User: What surface does this antibody Fv cover on its target, the response regulatory domain of Chaetomium thermophilum transcription factor SKN7?

Target: RVLLVEDDKTCARIGAKFLSTLDCGVDTAGDGLEAVERINQDSTRFDLIFMDIIMPNMDGVSATAMIRMVSPHVPIIAMTSNIRGEDINTYFQYGMNDVLAKPFTRDNMSRLLRRHL

Starting antibody: VH: EVQLVQSGAEVKKPGASVKVSCKASGYISPMVFIHWVRQAPGQGLEWIGGILLVPGPTFYRRKFQGRVTMTADTSTSTVYMELSSLRSEDTAVYYCARRDARYPEEVYWGQGTLVTVSS VL: DVQVTQSPSSLSASVGDRVTITCRSSESLTSSSGYSLLSWYLHKPGKAPQLLIYEGSKRVSGVPDRFSGSGSGTDFTLTISSLQPEDFATYYCQQRKIRTPTFGQGTKVEIK

Predicted complex (target, then binder):
Amino acid sequence: RVLLVEDDKTCARIGAKFLSTLDCGVDTAGDGLEAVERINQDSTRFDLIFMDIIMPNMDGVSATAMIRMVSPHVPIIAMTSNIRGEDINTYFQYGMNDVLAKPFTRDNMSRLLRRHL
Amino acid sequence: EVQLVQSGAEVKKPGASVKVSCKASGYISPMVFIHWVRQAPGQGLEWIGGILLVPGPTFYRRKFQGRVTMTADTSTSTVYMELSSLRSEDTAVYYCARRDARYPEEVYWGQGTLVTVSS
Amino acid sequence: DVQVTQSPSSLSASVGDRVTITCRSSESLTSSSGYSLLSWYLHKPGKAPQLLIYEGSKRVSGVPDRFSGSGSGTDFTLTISSLQPEDFATYYCQQRKIRTPTFGQGTKVEIK
């Protein structure tokens, strides 16, 4: 089961469709706060999280910290349009495990699923 | 060398407030949490709440919501816990604890602060 | 809230004894990948609590191997294989499944 955290409803729909075609059960969250609350209900529910970095209410870095309080090992994949090396190292320092460039593709999502699952 | 140094003992009357400080040396990161735990005489450990050091979201145990406030001053690496409307059952040793959310095996504790509430 | 309950509340033992403490949770603490969100602490009067076991069974670096954690789901056990003089203390389990962790009521291990 995969949690897709994305504030843009169109991107979320496309991402959920890609994950569905990859045989993933998918839940969506529209911001970091919603994602944190889903994990707080059951910290063991998800096998992988795709986390958008820039979101209203709670950004992806803060959400990751809150999630790591109760889910220390779940793979969290940062979703960002900025994939410079310096930024990537910062995401790893903040408890994320990998990066997915936006706009994302089915192939790129599949690769990350295979790498982390 | 992470060290947590707490403010000194306090004696308060019922209905007053107390503000305990916890200065945490060591690295600062968006993944660092400061938690507060207390132990009343003859009782077990009780978690009160916590704060994500940067940018400062807080979370409190329900029984303390409305009476507790946690704040952080990242420029001095100091976290504060203020407990209001004190009662005699709030008499306890209060500990701060520092965790990095990435490392579940690591926790660092302050020395404890005795707060006594008596009329 | 997730509640955890320890048994026994206290026990008396001699140096060299095997000691077993149990912790029961109101909800399962074990992830689908098999790790458990339960910790064990040691606490002596006048000192800060000390983390011994995290994630159900993992020993913190520097903690003697006479301490072991086991169990899954709702039932967990801390075992001290051969009690030493420094092990007389109060032991607490703590769930970390939700962001409001809770401690058990404690188990005081006293010298017989």
């Amino acid at each position: 089961r995969v949690l897709l955290v994305e504030d843009d409803k169109t991107c979320a729909r496309i991402g959920a469709k890609f994950l569905s075609t990859l045989d993933c059960g998918v839940d969506t969250a529209g911001d970091g706060l919603e994602a944190v609350e889903r994990i707080n209900q059951d910290s063991t529910r998800f096998d992988l999280i795709f986390m958008d970095i820039i979101m209203p209410n709670m950004d992806g870095v803060s959400a990751t910290a809150m999630i790591r309080m109760v889910s220390p090992h779940v793979p969290i994949i940062a979703m960002t349009s900025n994939i410079r090396g310096e930024d990537i190292n910062t995401y790893f320092q903040y408890g994320m495990n990998d990066v997915l460039a936006k706009p994302f593709t089915r192939d790129n999502m599949s690769r990350l699923l295979r790498r982390h699952l | 060398e992470v060290q947590l140094v707490q403010s000194g003992a306090e004696v308060k009357k019922p209905g007053a407030s107390v503000k305990v400080s916890c200065k945490a040396s060591g690295y600062i990161s968006p993944m660092v949490f400061i938690h507060w735990v207390r132990q009343a005489p003859g009782q077990g450990l009780e978690w009160i709440g916590g704060i994500l050091l940067v940018p400062g979201p807080t979370f409190y145990r329900r029984k303390f919501q409305g009476r507790v406030t946690m704040t952080a001053d990242t420029s001095t690496s100091t976290v504060y816990m203020e407990l209001s409307s004190l009662r005699s059952e709030d008499t306890a040793v209060y500990y701060c604890a520092r965790r990095d959310a990435r490392y579940p095996e690591e926790v660092y504790w302050g020395q404890g602060t005795l707060v006594t509430v008596s009329s | 809230d997730v509640q955890v309950t320890q048994s026994p509340s206290s026990l008396s033992a001699s140096v060299g004894d095997r000691v077993t403490i149990t912790c029961r949770s109101s909800e399962s603490l074990t992830s689908s990948s098999g790790y458990s969100l339960l910790s064990w602490y040691l606490h002596k009067p006048g000192k800060a609590p000390q983390l011994l076991i995290y994630e159900g069974s993992k020993r913190v670096s520097g903690v003697p191997d006479r301490f072991s954690g086991s169990g899954s789901g709702t039932d967990f056990t801390l075992t001290i294989s051969s009690l030493q003089p420094e092990d007389f203390a109060t032991y607490y389990c703590q769930q970390r499944k939700i962001r409001t962790p809770t401690f058990g009521q404690g188990t005081k291990v006293e010298i017989k």

Advisor: It covers a largely nonpolar helical patch around A65, M66 and M69, the adjoining P72 and H73 loop, and a rim including N40, D47, Q93 and Y94. Antibody residues carry HC or LC for heavy or light chain, unprefixed residues are the target's, and numbering is sequential along each chain. All structures and binding effects are computed rather than measured, and may be mistaken.

User: Is there any binding benefit from Y to Q at LC position 35?

Advisor: None. It's a predicted liability. In CDR-L1, LC Y35 rests against P72 and H73. With glutamine, no reliable binding arrangement emerges, suggesting that the ring helps seat this loop.

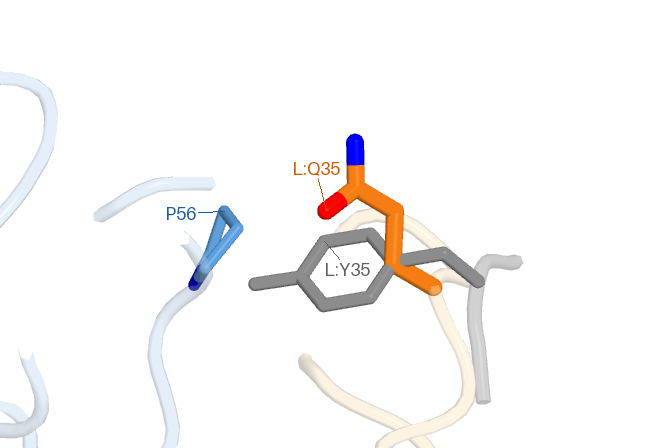
LC Y to Q at position 35 with target P56, the old binder overlaid on the new pose; old side chains are gray, new ones orange and target residues blue. Here and below, any dashes link polar atoms that lie close in one sampled model; the discussion ignores those that don't recur across predictions.

User: Does A to E at HC position 101 give tighter binding than the parent?

Advisor: No, predicted binding is weaker. This CDR-H3 alanine touches R68, and glutamate leaves the pose uncertain. Despite that arginine, the site may lack room for a larger, charged group.

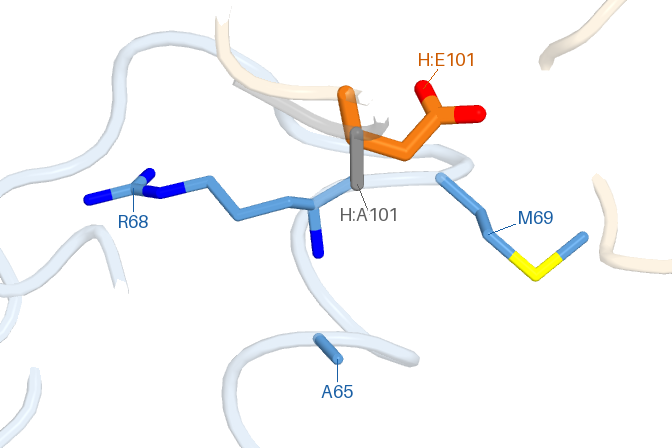
HC A to E at position 101, with target A65, R68 and M69.

User: Is binding impaired by L to F at LC position 37?

Advisor: Yes, in the prediction. The CDR-L1 leucine lies against V70 and P72, whereas the phenylalanine variant has no clear placement. A rigid ring may fit poorly there.

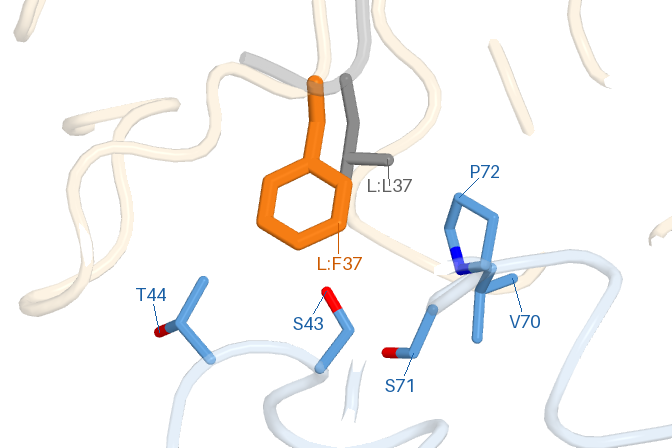
LC L to F at position 37, with target V70, S71 and P72.

User: Any benefit from M to V at HC position 31?

Advisor: None, it's expected to hurt. The CDR-H1 methionine spans A65, R68 and Y94. Valine yields no dependable pose, perhaps because it cannot reach as far.

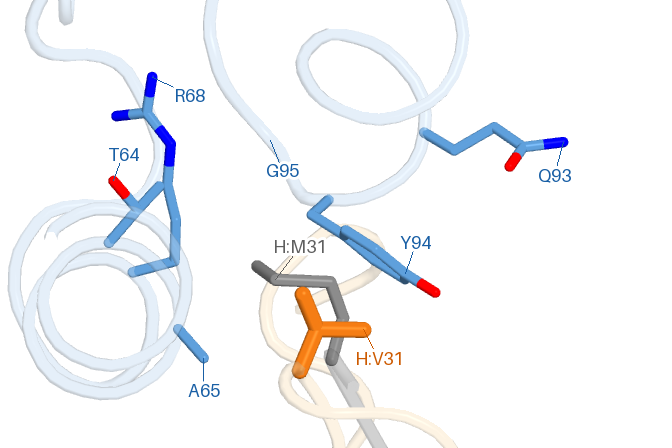
HC M to V at position 31, with target A65, R68 and Y94.

User: With S to K at LC position 32, does the antibody bind more tightly?

Advisor: Yes, it's predicted to. The CDR-L1 serine hydrogen-bonds to D47. Lysine forms a salt bridge there and hydrogen-bonds to the R45 backbone, so both charge and reach plausibly help. This becomes the parent.

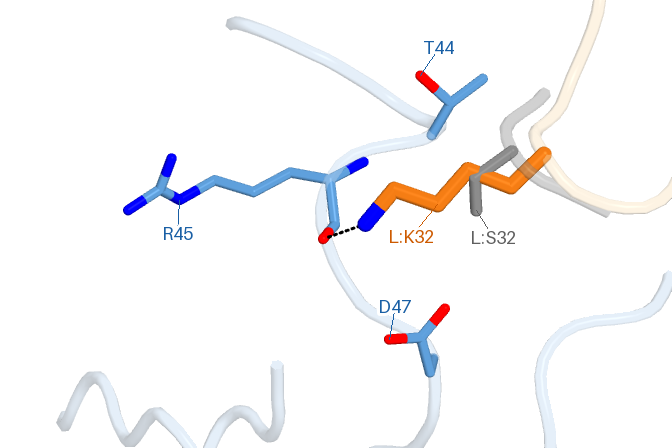
LC S to K at position 32, with target T44, R45 and D47.

User: Does K to N at that position impair binding?

Advisor: Probably, though the prediction leaves doubt. Asparagine hydrogen-bonds to D47 and the T44 backbone but cannot form the salt bridge. Elsewhere, HC P30 leaves Y94 and HC R102 leaves Q93. Lysine stays.

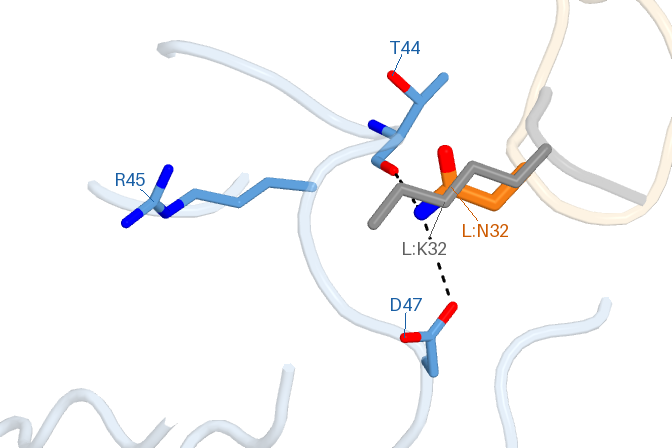
LC K to N at position 32, with target T44, R45 and D47.

User: Is anything gained from L to I at HC position 52?

Advisor: No, it's a large predicted liability. In the parent, this CDR-H2 leucine sits against S62 and A65. Isoleucine leaves the complex poorly defined; branching nearer the backbone may spoil the fit.

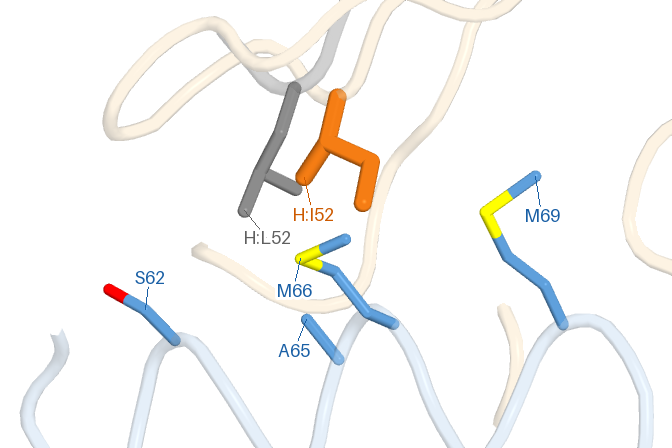
HC L to I at position 52, with target S62, A65, M66 and M69.

User: Does K to Y at LC position 32 tighten binding?

Advisor: No, modelled binding is far weaker. Lysine's links to R45 and D47 give way to an unresolved pose. Tyrosine lacks the charge, and its ring may be hard to accommodate.

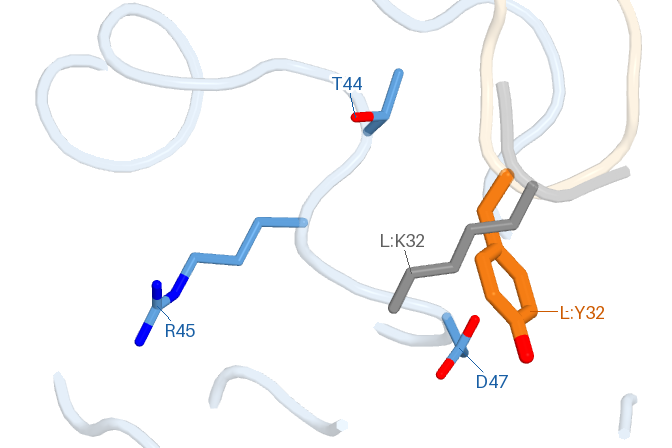
LC K to Y at position 32, with target T44, R45 and D47.

User: Is binding impaired by R to L at LC position 99?

Advisor: Not at all, it's predicted to improve. This CDR-L3 position gives up a salt bridge with E37 and contact with M69, keeps its backbone hydrogen bond to N40, and now meets M66 and V70. HC P57 also reaches M58, while HC R99 and HC A101 touch M69. Nonpolar packing apparently outweighs the lost charge pair, and leucine joins the parent.

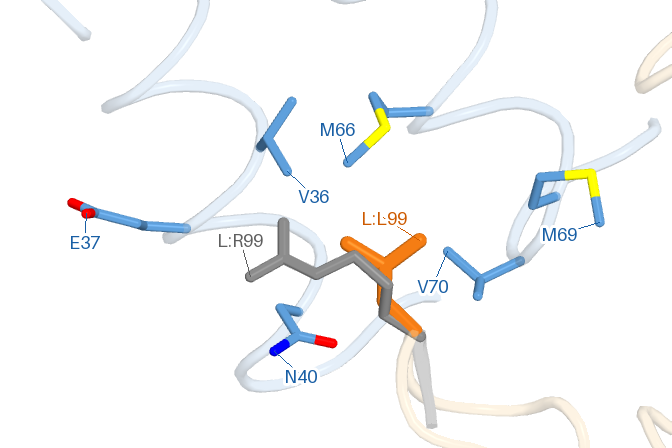
LC R to L at position 99, with target E37, N40, M66, M69 and V70.

User: Any benefit from R to H at HC position 102?

Advisor: None, the computed effect is unfavorable. The CDR-H3 arginine hydrogen-bonds to the Q93 backbone. Histidine keeps that bond, adds one to the F92 backbone and leans on Q93 and Y94. However, HC L52 loses M66 and HC A101 loses A65 and M69, which may cost more.

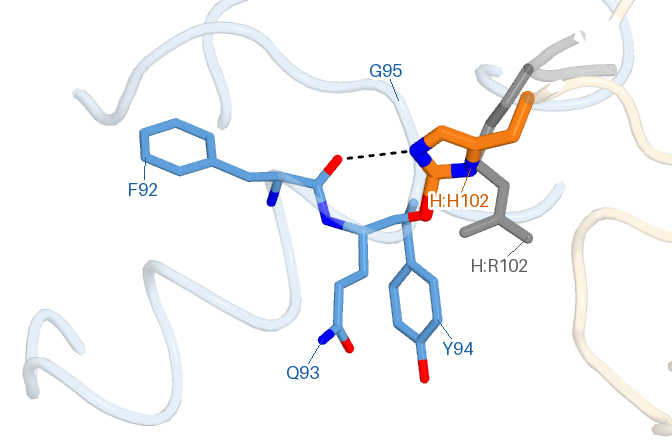
HC R to H at position 102, with target F92, Q93 and Y94.

User: Does the variant with L to T at HC position 52 bind more tightly?

Advisor: No, weaker binding is expected. Leucine now touches S62, A65 and M66, while threonine holds no lasting contact and packing around M69 rearranges. As with isoleucine, early branching seems unsuitable.

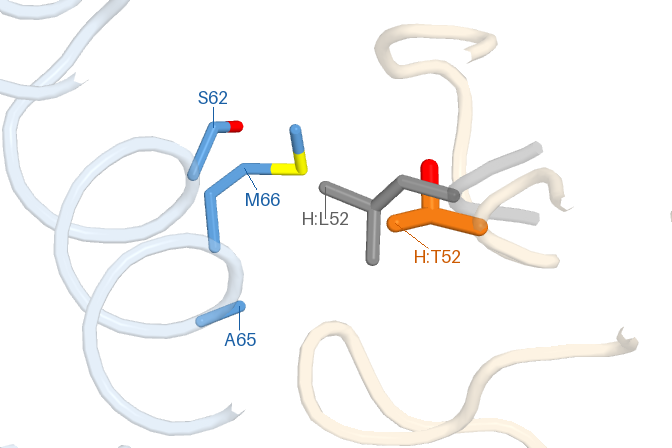
HC L to T at position 52, with target S62, A65 and M66.

User: Does binding suffer with Y to K at LC position 35?

Advisor: Yes, severely in the prediction. Without the ring against P72 and H73, no convincing pose appears. Like glutamine, lysine lacks the broad aromatic face this loop seems to favor.

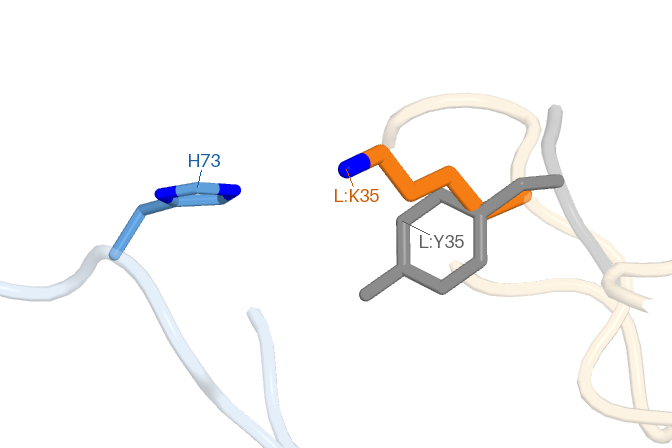
LC Y to K at position 35 with target H73, the old binder overlaid on the new pose.

User: Any benefit from P to L at HC position 57?

Advisor: Yes, a predicted benefit. Both residues touch M58 from CDR-H2, while HC L52 loses M66 and HC R99 loses M69. The contacts don't explain the gain, though leucine might fit the methionine better. The change carries forward.

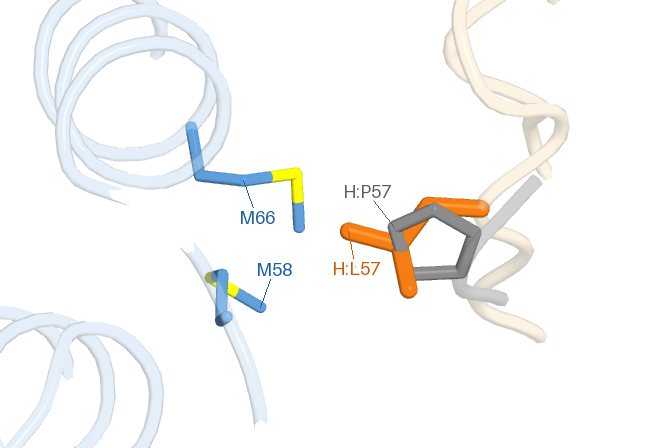
HC P to L at position 57, with target M58 and M66.

User: Is binding tighter after reverting K to S at LC position 32?

Advisor: No, it's computed to be weaker. Serine only grazes D47, losing the salt bridge and the R45 bond. New contacts elsewhere with D42, M66 and M69 apparently don't compensate.

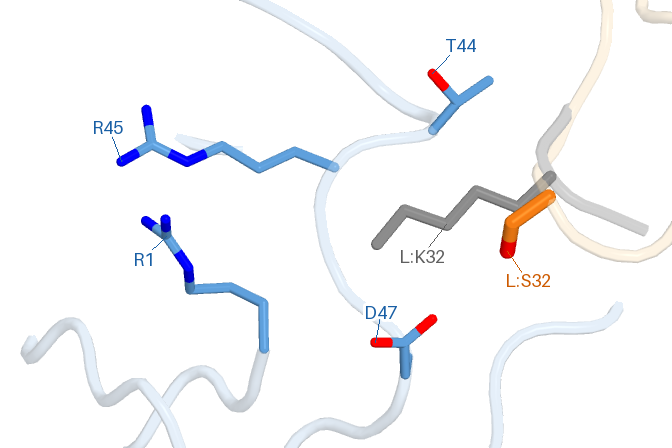
LC K to S at position 32, with target T44, R45 and D47.

User: Is binding impaired by L to F at LC position 99?

Advisor: Yes, modelled binding drops. Phenylalanine retains leucine's partners and adds V36 and M69. HC H35 and HC F59 also gain M69, while HC A101 loses it. The ring may disturb the fit despite touching more.

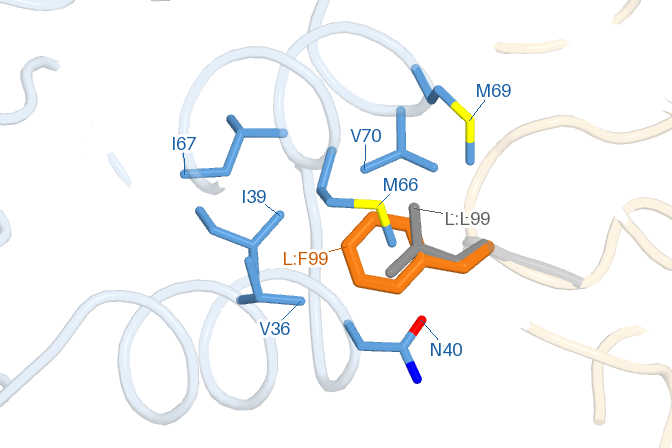
LC L to F at position 99, with target V36, N40, M66, M69 and V70.

User: Does M to A at HC position 31 bring any benefit?

Advisor: None, it's a predicted setback. Alanine keeps Y94 but loses A65 and R68. Neighboring contacts shift, and HC R102 loses its Q93 hydrogen bond. Together with the valine round, this suggests length matters here.

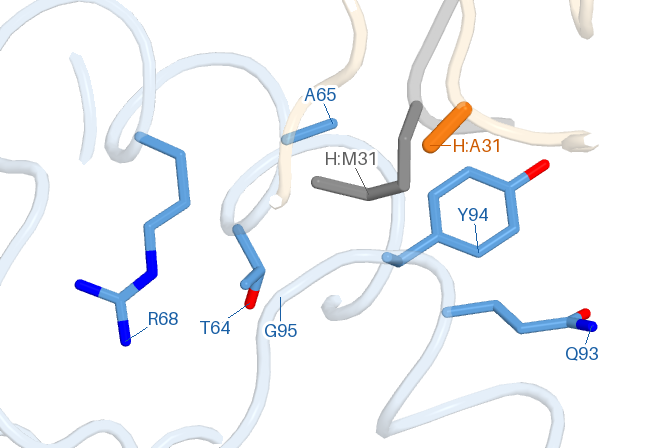
HC M to A at position 31, with target A65, R68 and Y94.

User: Does E to N at LC position 55 give tighter binding than the parent?

Advisor: No, predicted binding is much weaker. The CDR-L2 glutamate lies against H73 and hydrogen-bonds to it, whereas the shorter, neutral asparagine scarcely reaches it. LC K32 also trades R45 and D47 for T44, and LC K97 loses its bond to S43, suggesting that glutamate helps position the light chain.

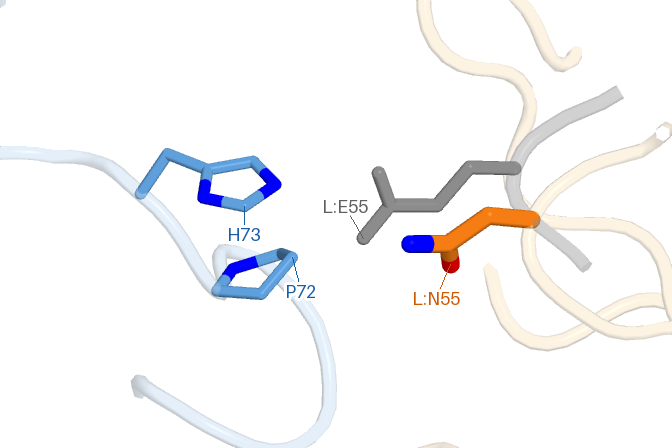
LC E to N at position 55, with target P72 and H73.

User: Which design is best overall?

Advisor: The one combining S to K at LC position 32, R to L at LC position 99 and P to L at HC position 57. It has a well-defined modelled interface and is predicted to bind far better than the start.

Its sequence: VH: EVQLVQSGAEVKKPGASVKVSCKASGYISPMVFIHWVRQAPGQGLEWIGGILLVPGLTFYRRKFQGRVTMTADTSTSTVYMELSSLRSEDTAVYYCARRDARYPEEVYWGQGTLVTVSS VL: DVQVTQSPSSLSASVGDRVTITCRSSESLTSKSGYSLLSWYLHKPGKAPQLLIYEGSKRVSGVPDRFSGSGSGTDFTLTISSLQPEDFATYYCQQRKILTPTFGQGTKVEIK

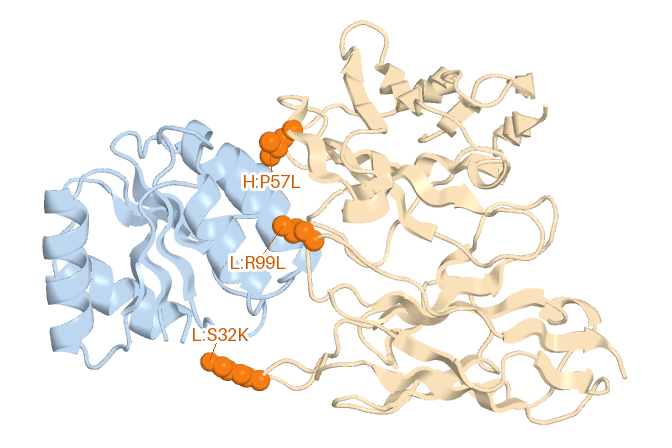
The final complex, with the target pale blue, the binder pale orange and side chains that differ from the start as orange spheres.

User: What does this target want from a binder?

Advisor: The predictions favor well-fitted nonpolar side chains over the helical patch and its edges: long HC M31, small HC A101, and leucines at HC 52, HC 57 and LC 99. HC F33 and HC F59 also cover this patch, though no round tests them. Around it, the predictions favor positive LC K32 at D47, aromatic LC Y35 against P72 and H73, acidic LC E55 at H73, and HC R102 at the Q93 backbone.

They argue against rings at LC 32, 37 and 99, early branching at HC 52, shortening HC 31, glutamate at HC 101, and giving up the LC Y35 ring or LC E55 carboxylate. Added contacts alone are a poor guide, since a local gain can come with lost packing elsewhere.